The binder covers a patch of ribosome hibernation promoting factor, from Gammaproteobacteria, where strands, loops and the ends of helices meet. Hydrophobic side chains gather there among polar and charged neighbors.

Target sequence: MQIRINGQQNGQQLDVTESLKEYVSGKMAKLERHFEQINNVRIVLNVRKTNQTAEASLVLNGKEAYAKSQHDDMYAAIDLLVAKLDRQVIKHKEKLIKY

The binder is a nanobody of 126 residues, starting as: DVQLVESGGGLVQAGGSLRLSCAASGFTITDYVMYWGRQAPGKGREWVSGISIRLGFTAYASSVKGRFTISRDNAKNTLYLQMNNLKPEDTALYYCVKAKDRSDTNLYSIGPLDYWGQGTQVTVSS

Here is the predicted structure of the unmutated complex.
Amino acid sequence: MQIRINGQQNGQQLDVTESLKEYVSGKMAKLERHFEQINNVRIVLNVRKTNQTAEASLVLNGKEAYAKSQHDDMYAAIDLLVAKLDRQVIKHKEKLIKY
Amino acid sequence: DVQLVESGGGLVQAGGSLRLSCAASGFTITDYVMYWGRQAPGKGREWVSGISIRLGFTAYASSVKGRFTISRDNAKNTLYLQMNNLKPEDTALYYCVKAKDRSDTNLYSIGPLDYWGQGTQVTVSS
Repeated sequence: MQIRINGQQNGQQLDVTESLKEYVSGKMAKLERHFEQINNVRIVLNVRKTNQTAEASLVLNGKEAYAKSQHDDMYAAIDLLVAKLDRQVIKHKEKLIKY
Repeated sequence: DVQLVESGGGLVQAGGSLRLSCAASGFTITDYVMYWGRQAPGKGREWVSGISIRLGFTAYASSVKGRFTISRDNAKNTLYLQMNNLKPEDTALYYCVKAKDRSDTNLYSIGPLDYWGQGTQVTVSS
């Protein structure tokens, strides 16, 4: 799984720490337990005084999925983001099984 | 009481490297935005780099990006600045800085009431 992570604050680019990269990679790897062809993962993290935002796009078998989350804590925002993406991955898998 | 003790400065030739350390006490560095600042002879104080361990981000002044790396050791409550490819214009007194409030998330600037250490001198000769 290839993941691109961009961080920003007030329109200025931030560098993402190795700890945050590892956290994101570990959480996103859980999605591959449900669906093996997850490509082009792009994550954008926006730092503010409150209400951190995390959003992501990815490709599921040629189709794009998107989610966005907010939380005062960036790690919690990422957890919510991954939960939303996981539900979309499961729904995509269930559509394939029906037929 | 907040204490910030910088070390690791010295005299180095251009192109050389130094690693600065900042031993922090009286607070946990993971809870605050931390910075490195510097003051060159005859100039005002300048922001160099910031890190938020809690938020997972770092930032650098354009003049040092690609050459300097901010990092930490949480177990030792210590902040670091790895300085590579040093230039004469990097000559300055380097300060470790703690953001005043836990709620401060700004990595790109040091506030007027933030806590500064005593500094460690870095001198880069041609």

Numbering runs sequentially along each chain, not by an antibody scheme. Structures and outcomes alike come from computation, and none is measured in an experiment.

At the start, the binder's CDR2 loop lies along target D15 to T17 and sets F57 among target L14, V16, L20, L45, V47 and M74. Its CDR3 loop reaches target Q9, Q12 to L14, R48 and K49. Each candidate is made from, and compared with, the best design so far, called the template.

## Candidate 1: G56V and Y108Q

For this binder, G56V with Y108Q is predicted to hinder binding. In the template, G56 in CDR2 hydrogen-bonds through its backbone to target T17, while Y108 in CDR3 rests on target Q12 and L14 and bonds to the backbone of Q13. The candidate cannot be placed reliably, so contacts do not show which change is responsible.

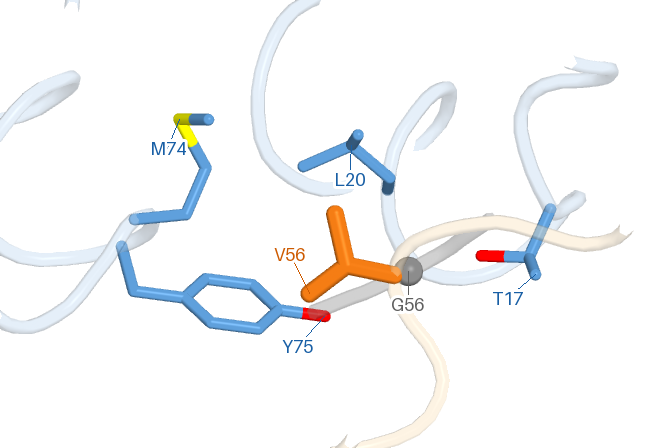
G56V near target T17, L20, M74 and Y75, with the old side chain gray, the new one orange and target residues blue. In every panel, a dashed line is a polar contact in that particular model; the text counts only contacts that most of the models share.

## Candidate 2: L107N

The computed effect of L107N on binding is unfavorable. Binder L107, in CDR3, lies against target L14 and makes a backbone hydrogen bond to target Q9. No dependable pose emerges, but a polar amide is plausibly a poor substitute in a contact between two leucines.

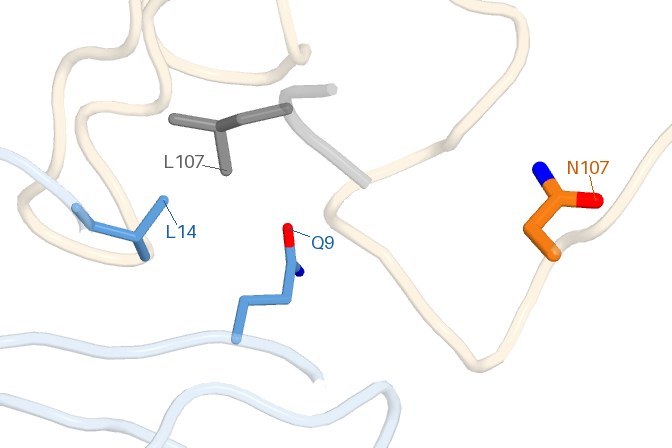
L107N laid onto the template's pose, beside target Q9 and L14.

## Candidate 3: G56V, F57L and Y108Q

Against the template, G56V, F57L and Y108Q are predicted to leave binding about the same. The smaller binder L57 gives up target L20, L45 and M74, while binder V56 reaches L20, V47 and M74. Binder Q108 hydrogen-bonds to target Q12, and binder R54 gains a salt bridge to target D73, but binder T105 loses its bond to target R48.

Only F57L separates this from candidate 1, suggesting that valine fits better beside a smaller neighbor. The template stays as it is.

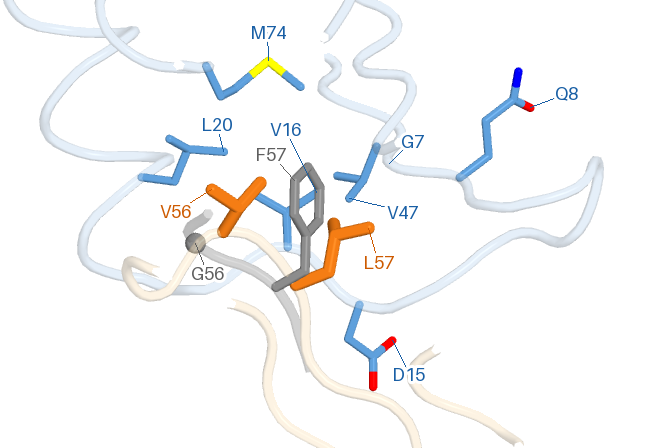
F57L and G56V among target G7, Q8, V16, L20, V47 and M74.

## Candidate 4: T28S and R54S

With T28S and R54S, binding is expected to be looser than the template's. Binder T28, in CDR1, has no consistent target contact, and R54, in CDR2, only grazes target Y75. The candidate's placement is uncertain, and these sparse contacts do not explain the loss.

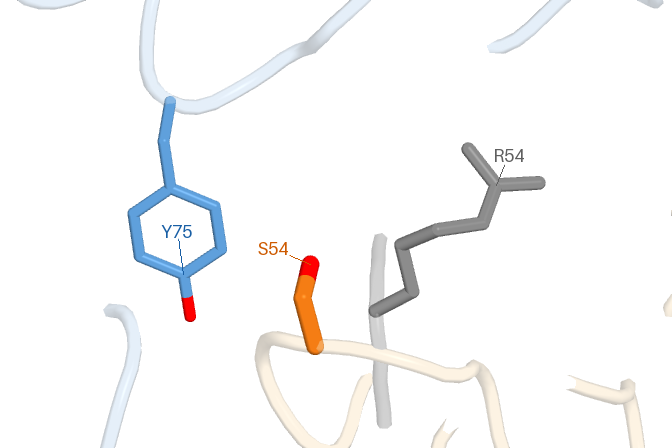
R54S laid onto the template's pose, beside target Y75.

## Candidate 5: L55F and F57Y

The binder with L55F and F57Y underperforms the template in predicted binding. Binder L55 ordinarily touches target Q52, and F57 occupies the target's hydrophobic cluster. Extra bulk or a buried tyrosine hydroxyl could be costly, although there is no trustworthy pose to check either idea.

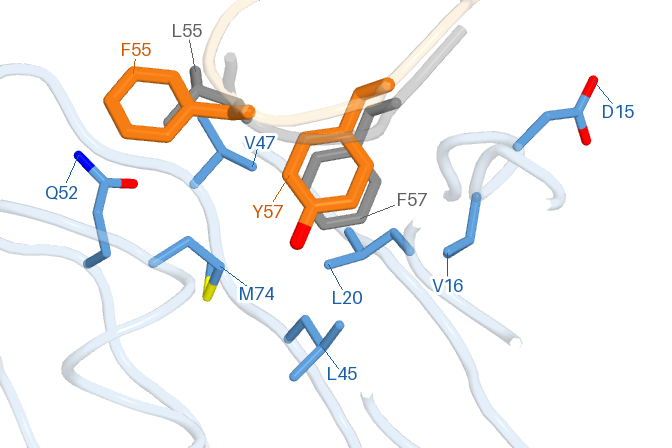
F57Y and L55F near target V16, L20, L45, V47, Q52 and M74.

## Candidate 6: L55Q

L55Q is modelled as neutral for binding. The glutamine gives up leucine's contact with target Q52, and binder T105 leaves target K49. Meanwhile binder R54 pairs with target D73 and binder Y60 meets target D15. These shifts may cancel out, and the starting design remains the template.

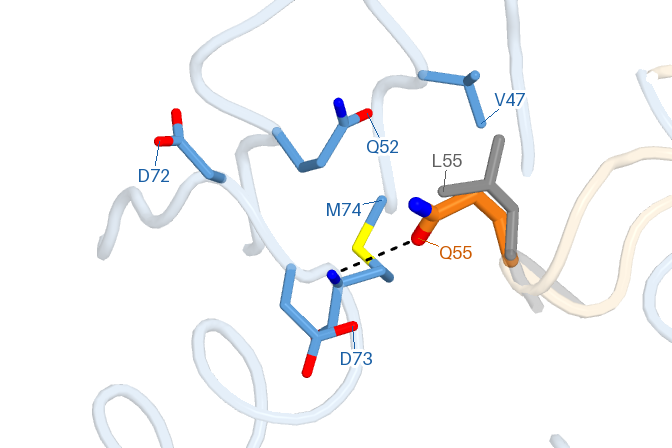
L55Q with target V47, Q52, D73 and M74.

## Candidate 7: T58L and Y108Q

The predicted effect of T58L with Y108Q on binding is favorable. Binder L58, in CDR2, keeps the backbone hydrogen bond to target D15 and adds packing against D15 and T17. Binder Q108 still touches target Q12 and L14 but lacks tyrosine's bond to Q13. The added packing may explain the gain, though neither change is tested alone. Both enter the template.

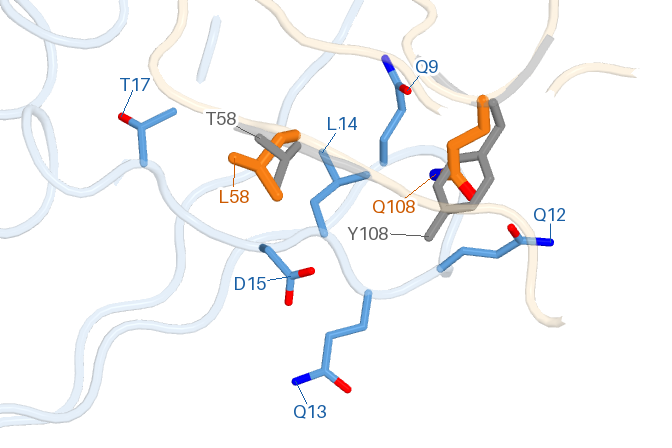
Y108Q and T58L along target Q12, Q13, L14, D15 and T17.

## Candidate 8: L58T and L107P

Compared with the template, L58T and L107P are predicted to make a much poorer binder. The first undoes the leucine that lies on target D15 and T17. The second removes an amide hydrogen and constrains the backbone where the binder bonds to target Q9. Either could matter, and the model settles on no clear arrangement.

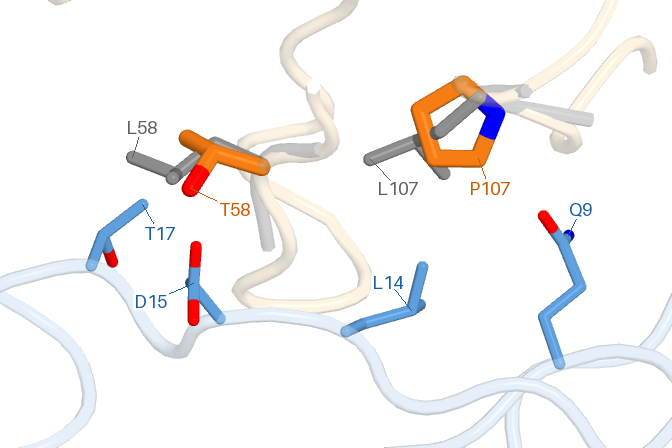
L58T and L107P laid onto the template's pose, with target Q9, L14, D15 and T17.

## Candidate 9: R54F and Q108L

R54F and Q108L are expected to loosen binding. In the template, R54 brushes target Y75 and Q108 sits against target Q12 and L14. Both changes swap a polar side chain for a hydrophobic one, which may not suit these partly polar surroundings, but the new contacts cannot be established.

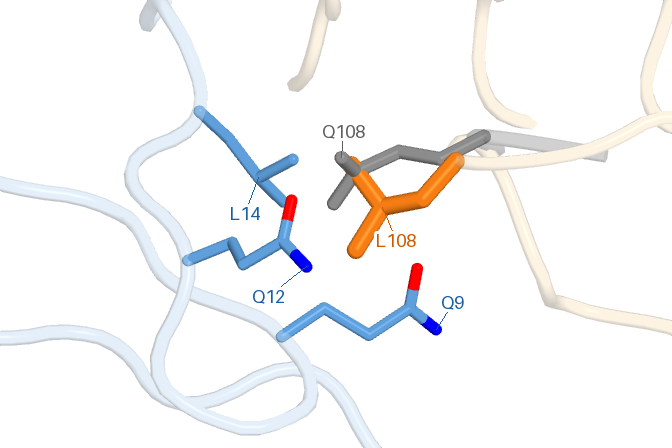
Q108L beside target Q9, Q12 and L14.

## Candidate 10: F57L, L58I and L107H

The binder with F57L, L58I and L107H falls far below the template in computed binding. The replaced residues contact the target's hydrophobic cluster, its D15 and T17, and its Q9, respectively. With all three altered and no reliable pose, the loss cannot be assigned to any one.

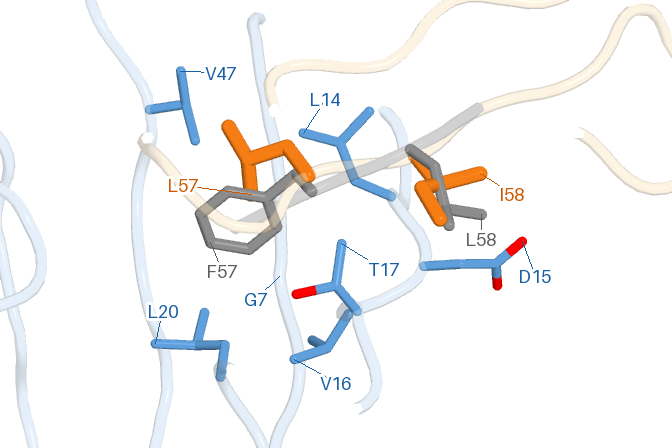
F57L and L58I laid onto the template's pose, near target L14, D15, V16, T17 and V47.

## Candidate 11: S103N and L107Q

Together, S103N and L107Q are predicted to hinder binding severely. Binder S103, in CDR3, only skims target K49, whereas L107 bonds through its backbone to target Q9. The complex is uncertain, but the resemblance to L107N casts suspicion on the polar replacement for leucine.

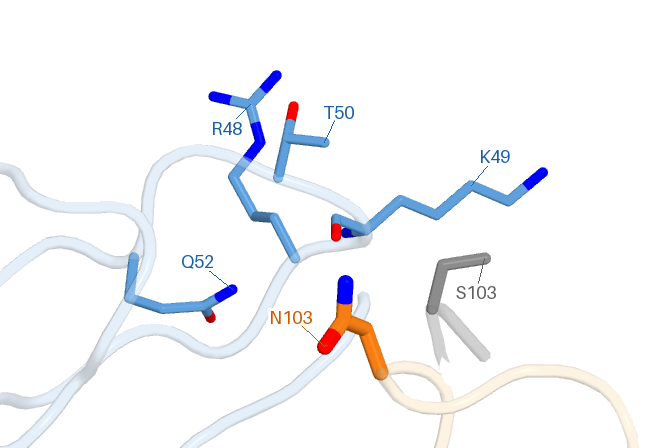
S103N laid onto the template's pose, near target R48, K49, T50 and Q52.

## Candidate 12: L58P, T105V and N106H

The modelled effect of L58P, T105V and N106H on binding is strongly unfavorable. Binder L58 pairs its backbone with target D15, T105 bonds to target Q9, R48 and K49, and N106 scarcely reaches target Q9. Proline could disrupt the pairing, and valine lacks threonine's hydroxyl. Without a credible pose, both explanations remain tentative.

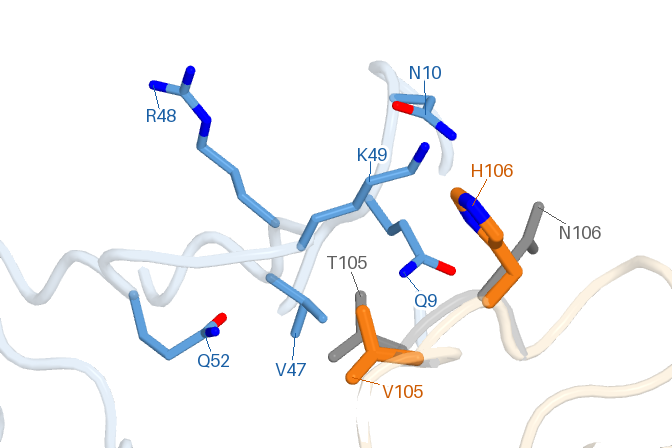
T105V and N106H laid onto the template's pose, near target Q9, N10, R48 and K49.

## Candidate 13: G56R and F57Y

Against the template, G56R and F57Y are predicted to give a far poorer binder. Binder G56 sits against target T17, with F57 in the adjoining hydrophobic cluster. The candidate has no firm placement, but a long charged side chain and an added hydroxyl seem ill suited to that nonpolar space.

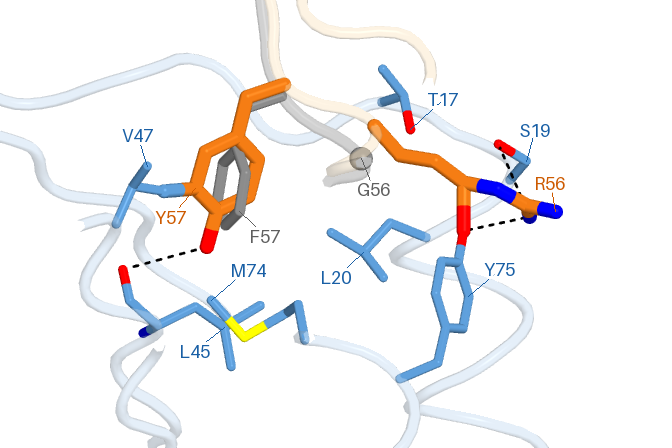
F57Y and G56R near target T17, L20, L45, V47, M74 and Y75.

## Candidate 14: F57L

With F57L alone, binding is expected to be much tighter than the template's. Leucine keeps target L14, V16 and V47 while giving up G7, L20, L45 and M74, and binder T105 stops packing against target R48. Lost contacts do not explain a gain, though the smaller side chain may let the loop sit with less strain.

F57L joins the template. Candidate 10's loss therefore probably involves its other changes.

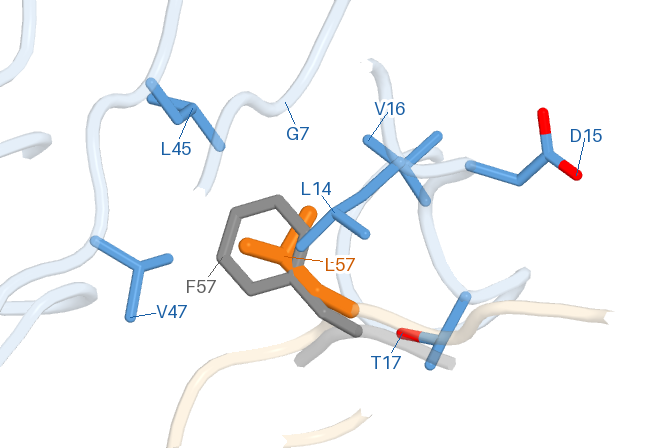
F57L among target G7, L14, V16, L45 and V47.

## Candidate 15: L55Q, G56V and T105S

The binder with L55Q, G56V and T105S is predicted to outbind the template. Binder V56 keeps the backbone pairing with target T17 and adds contact with L20, V47 and M74. Binder Q55 trades target Q52 for a backbone bond to T17, and S105 retains the bond to target Q9. Binder R54 gains a salt bridge to target D73 and a backbone bond to Y75, while binder L58 and Q108 lose some contact.

As in candidate 3, valine appears to use space vacated by phenylalanine, although its contribution is not isolated. All three changes carry forward.

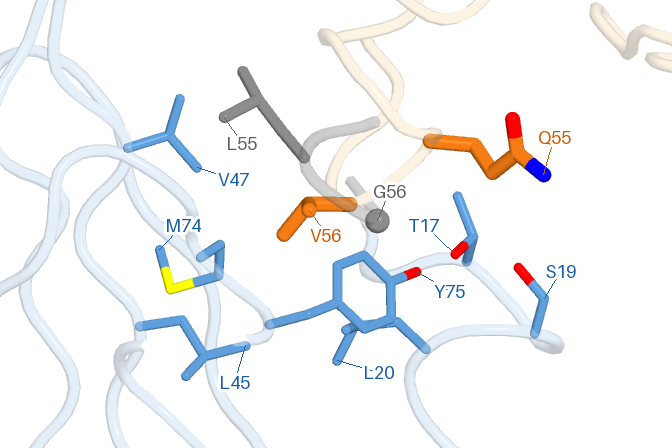
G56V and L55Q near target T17, L20, V47, M74 and Y75.

## Candidate 16: V56L and S103R

For this binder, V56L with S103R is computed to hinder binding greatly. Binder L56 keeps valine's contacts and adds target Y75, while R103 still lies against target K49. Elsewhere, binder R54 loses packing with target D73, and binder D104 loses a backbone bond to target Q9. Leucine may overfill its space, or arginine may repel the target's lysine; this pairing cannot distinguish them.

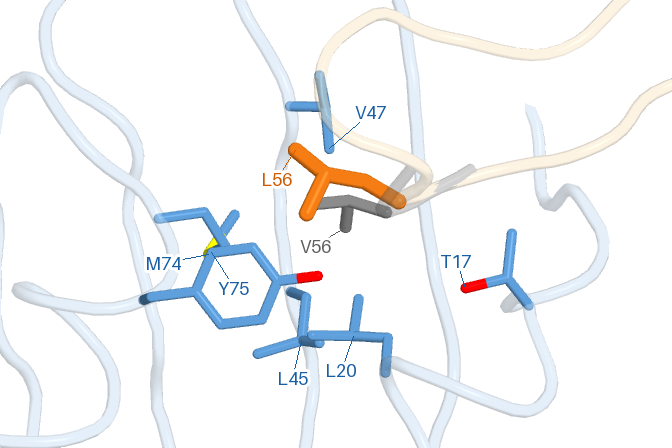
V56L among target T17, L20, V47, M74 and Y75.

## Candidate 17: L57N and L58Y

The predicted effect of L57N with L58Y on binding is highly unfavorable. In the current template, L57 touches target G7, Q8, L14, V16 and V47, while L58 bonds to target D15 and rests on T17. Burying an amide among hydrophobic residues is a likely cost, but the pose is unresolved and the bulky tyrosine may contribute.

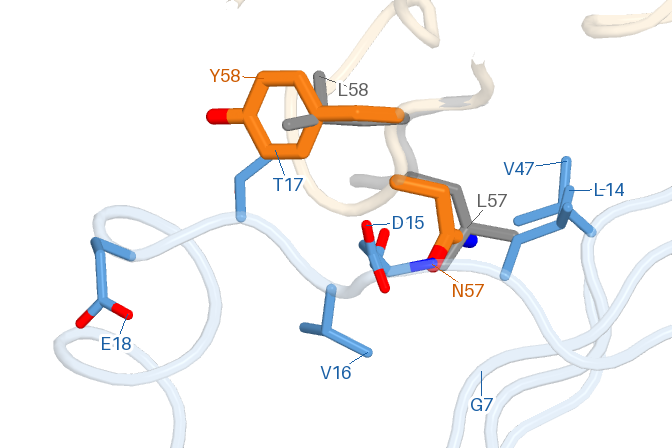
L57N and L58Y laid onto the template's pose, near target L14, D15, V16, T17 and V47.

## Candidate 18: L58E and D104N

Relative to the template, L58E and D104N are predicted to make a better binder. In CDR3, N104 keeps aspartate's contact with target V47 and backbone pairing with K49. It loses the bond to target Q9 but gains packing on K49 and hydrogen bonds to Q52 and the R48 backbone. Asparagine's side chain can donate hydrogen bonds, which charged aspartate's cannot.

Binder E58 keeps the backbone pairing with target D15 and touches D15 and T17, despite bringing two negative charges close. The new bonds may outweigh that repulsion, but neither change is isolated. Both are kept.

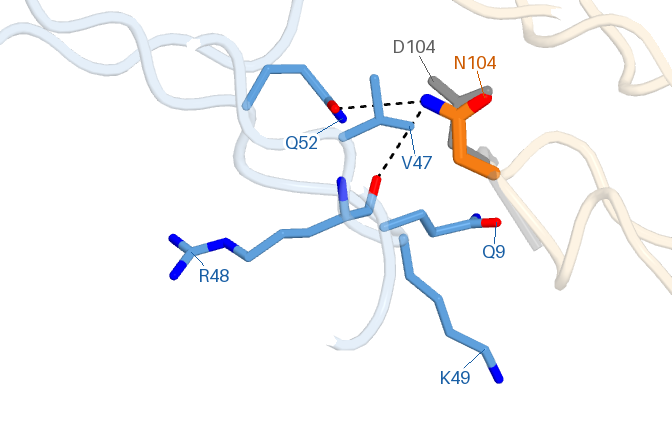
D104N with target Q9, V47, R48, K49 and Q52.

## Candidate 19: S52N and L107A

With S52N and L107A, binding is expected to be far looser than the template's. Binder S52, in CDR2, makes only glancing contact with target V47, while L107 leans on target L14 and bonds to Q9. Alanine may be too short to preserve that packing, although an uncertain pose and the second change leave the cause open.

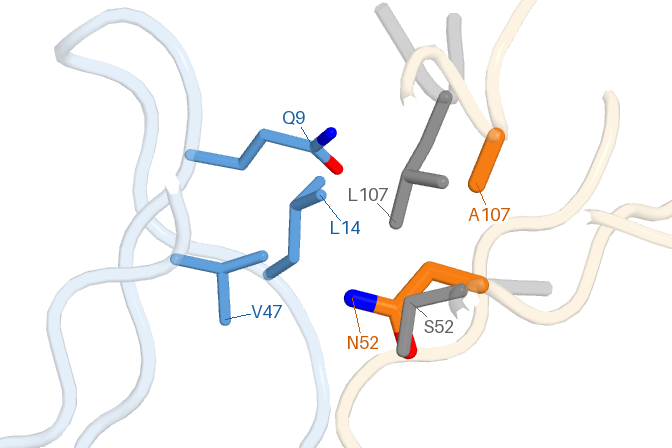
L107A and S52N near target Q9, L14 and V47.

## The resulting design

Candidate 18 is the best overall, with far better predicted binding than the start and a confidently modelled interface. It carries L55Q, G56V, F57L, T58E, D104N, T105S and Y108Q.

Final sequence: DVQLVESGGGLVQAGGSLRLSCAASGFTITDYVMYWGRQAPGKGREWVSGISIRQVLEAYASSVKGRFTISRDNAKNTLYLQMNNLKPEDTALYYCVKAKDRSNSNLQSIGPLDYWGQGTQVTVSS

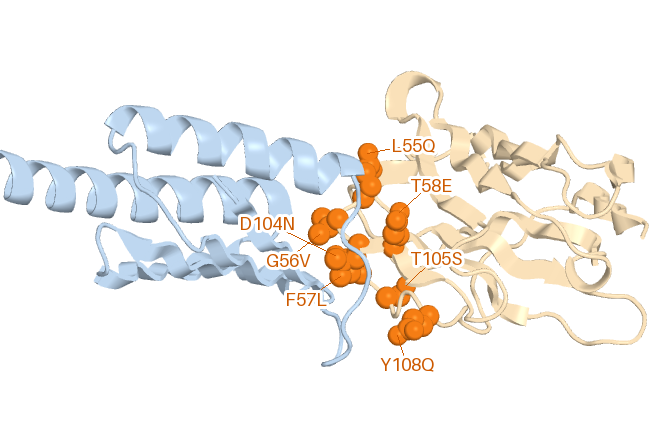
The whole final complex, with the target pale blue, the binder pale orange and side chains that differ from the start as orange spheres.

## What this target wants

The predictions favor modest aliphatic side chains in the target's hydrophobic cluster. The clearest evidence is for leucine at binder position 57, against target L14, V16 and V47. Valine at binder position 56 covers target L20 and M74, and appears in an improved design only beside that leucine. Around them, the binder's backbone pairs with target T17 at position 56 and with target D15 at position 58, where leucine and glutamate are both accommodated. Binder R54 and framework K65 supply positive partners for target D73 and D15.

In CDR3, the favored design places a hydrogen-bonding asparagine at 104 against target R48, K49 and Q52, a small polar residue at 105 beside target Q9, leucine at 107 on target L14, and glutamine at 108 beside target Q12.

The predictions argue against replacing binder L107, since every candidate that does so fares worse, including one with no other change. More tentatively, because the evidence comes from combined changes, they disfavor tyrosine or asparagine at binder position 57, side chains larger than valine at 56, proline where the backbone bonds to the target, and the loss of binder R54.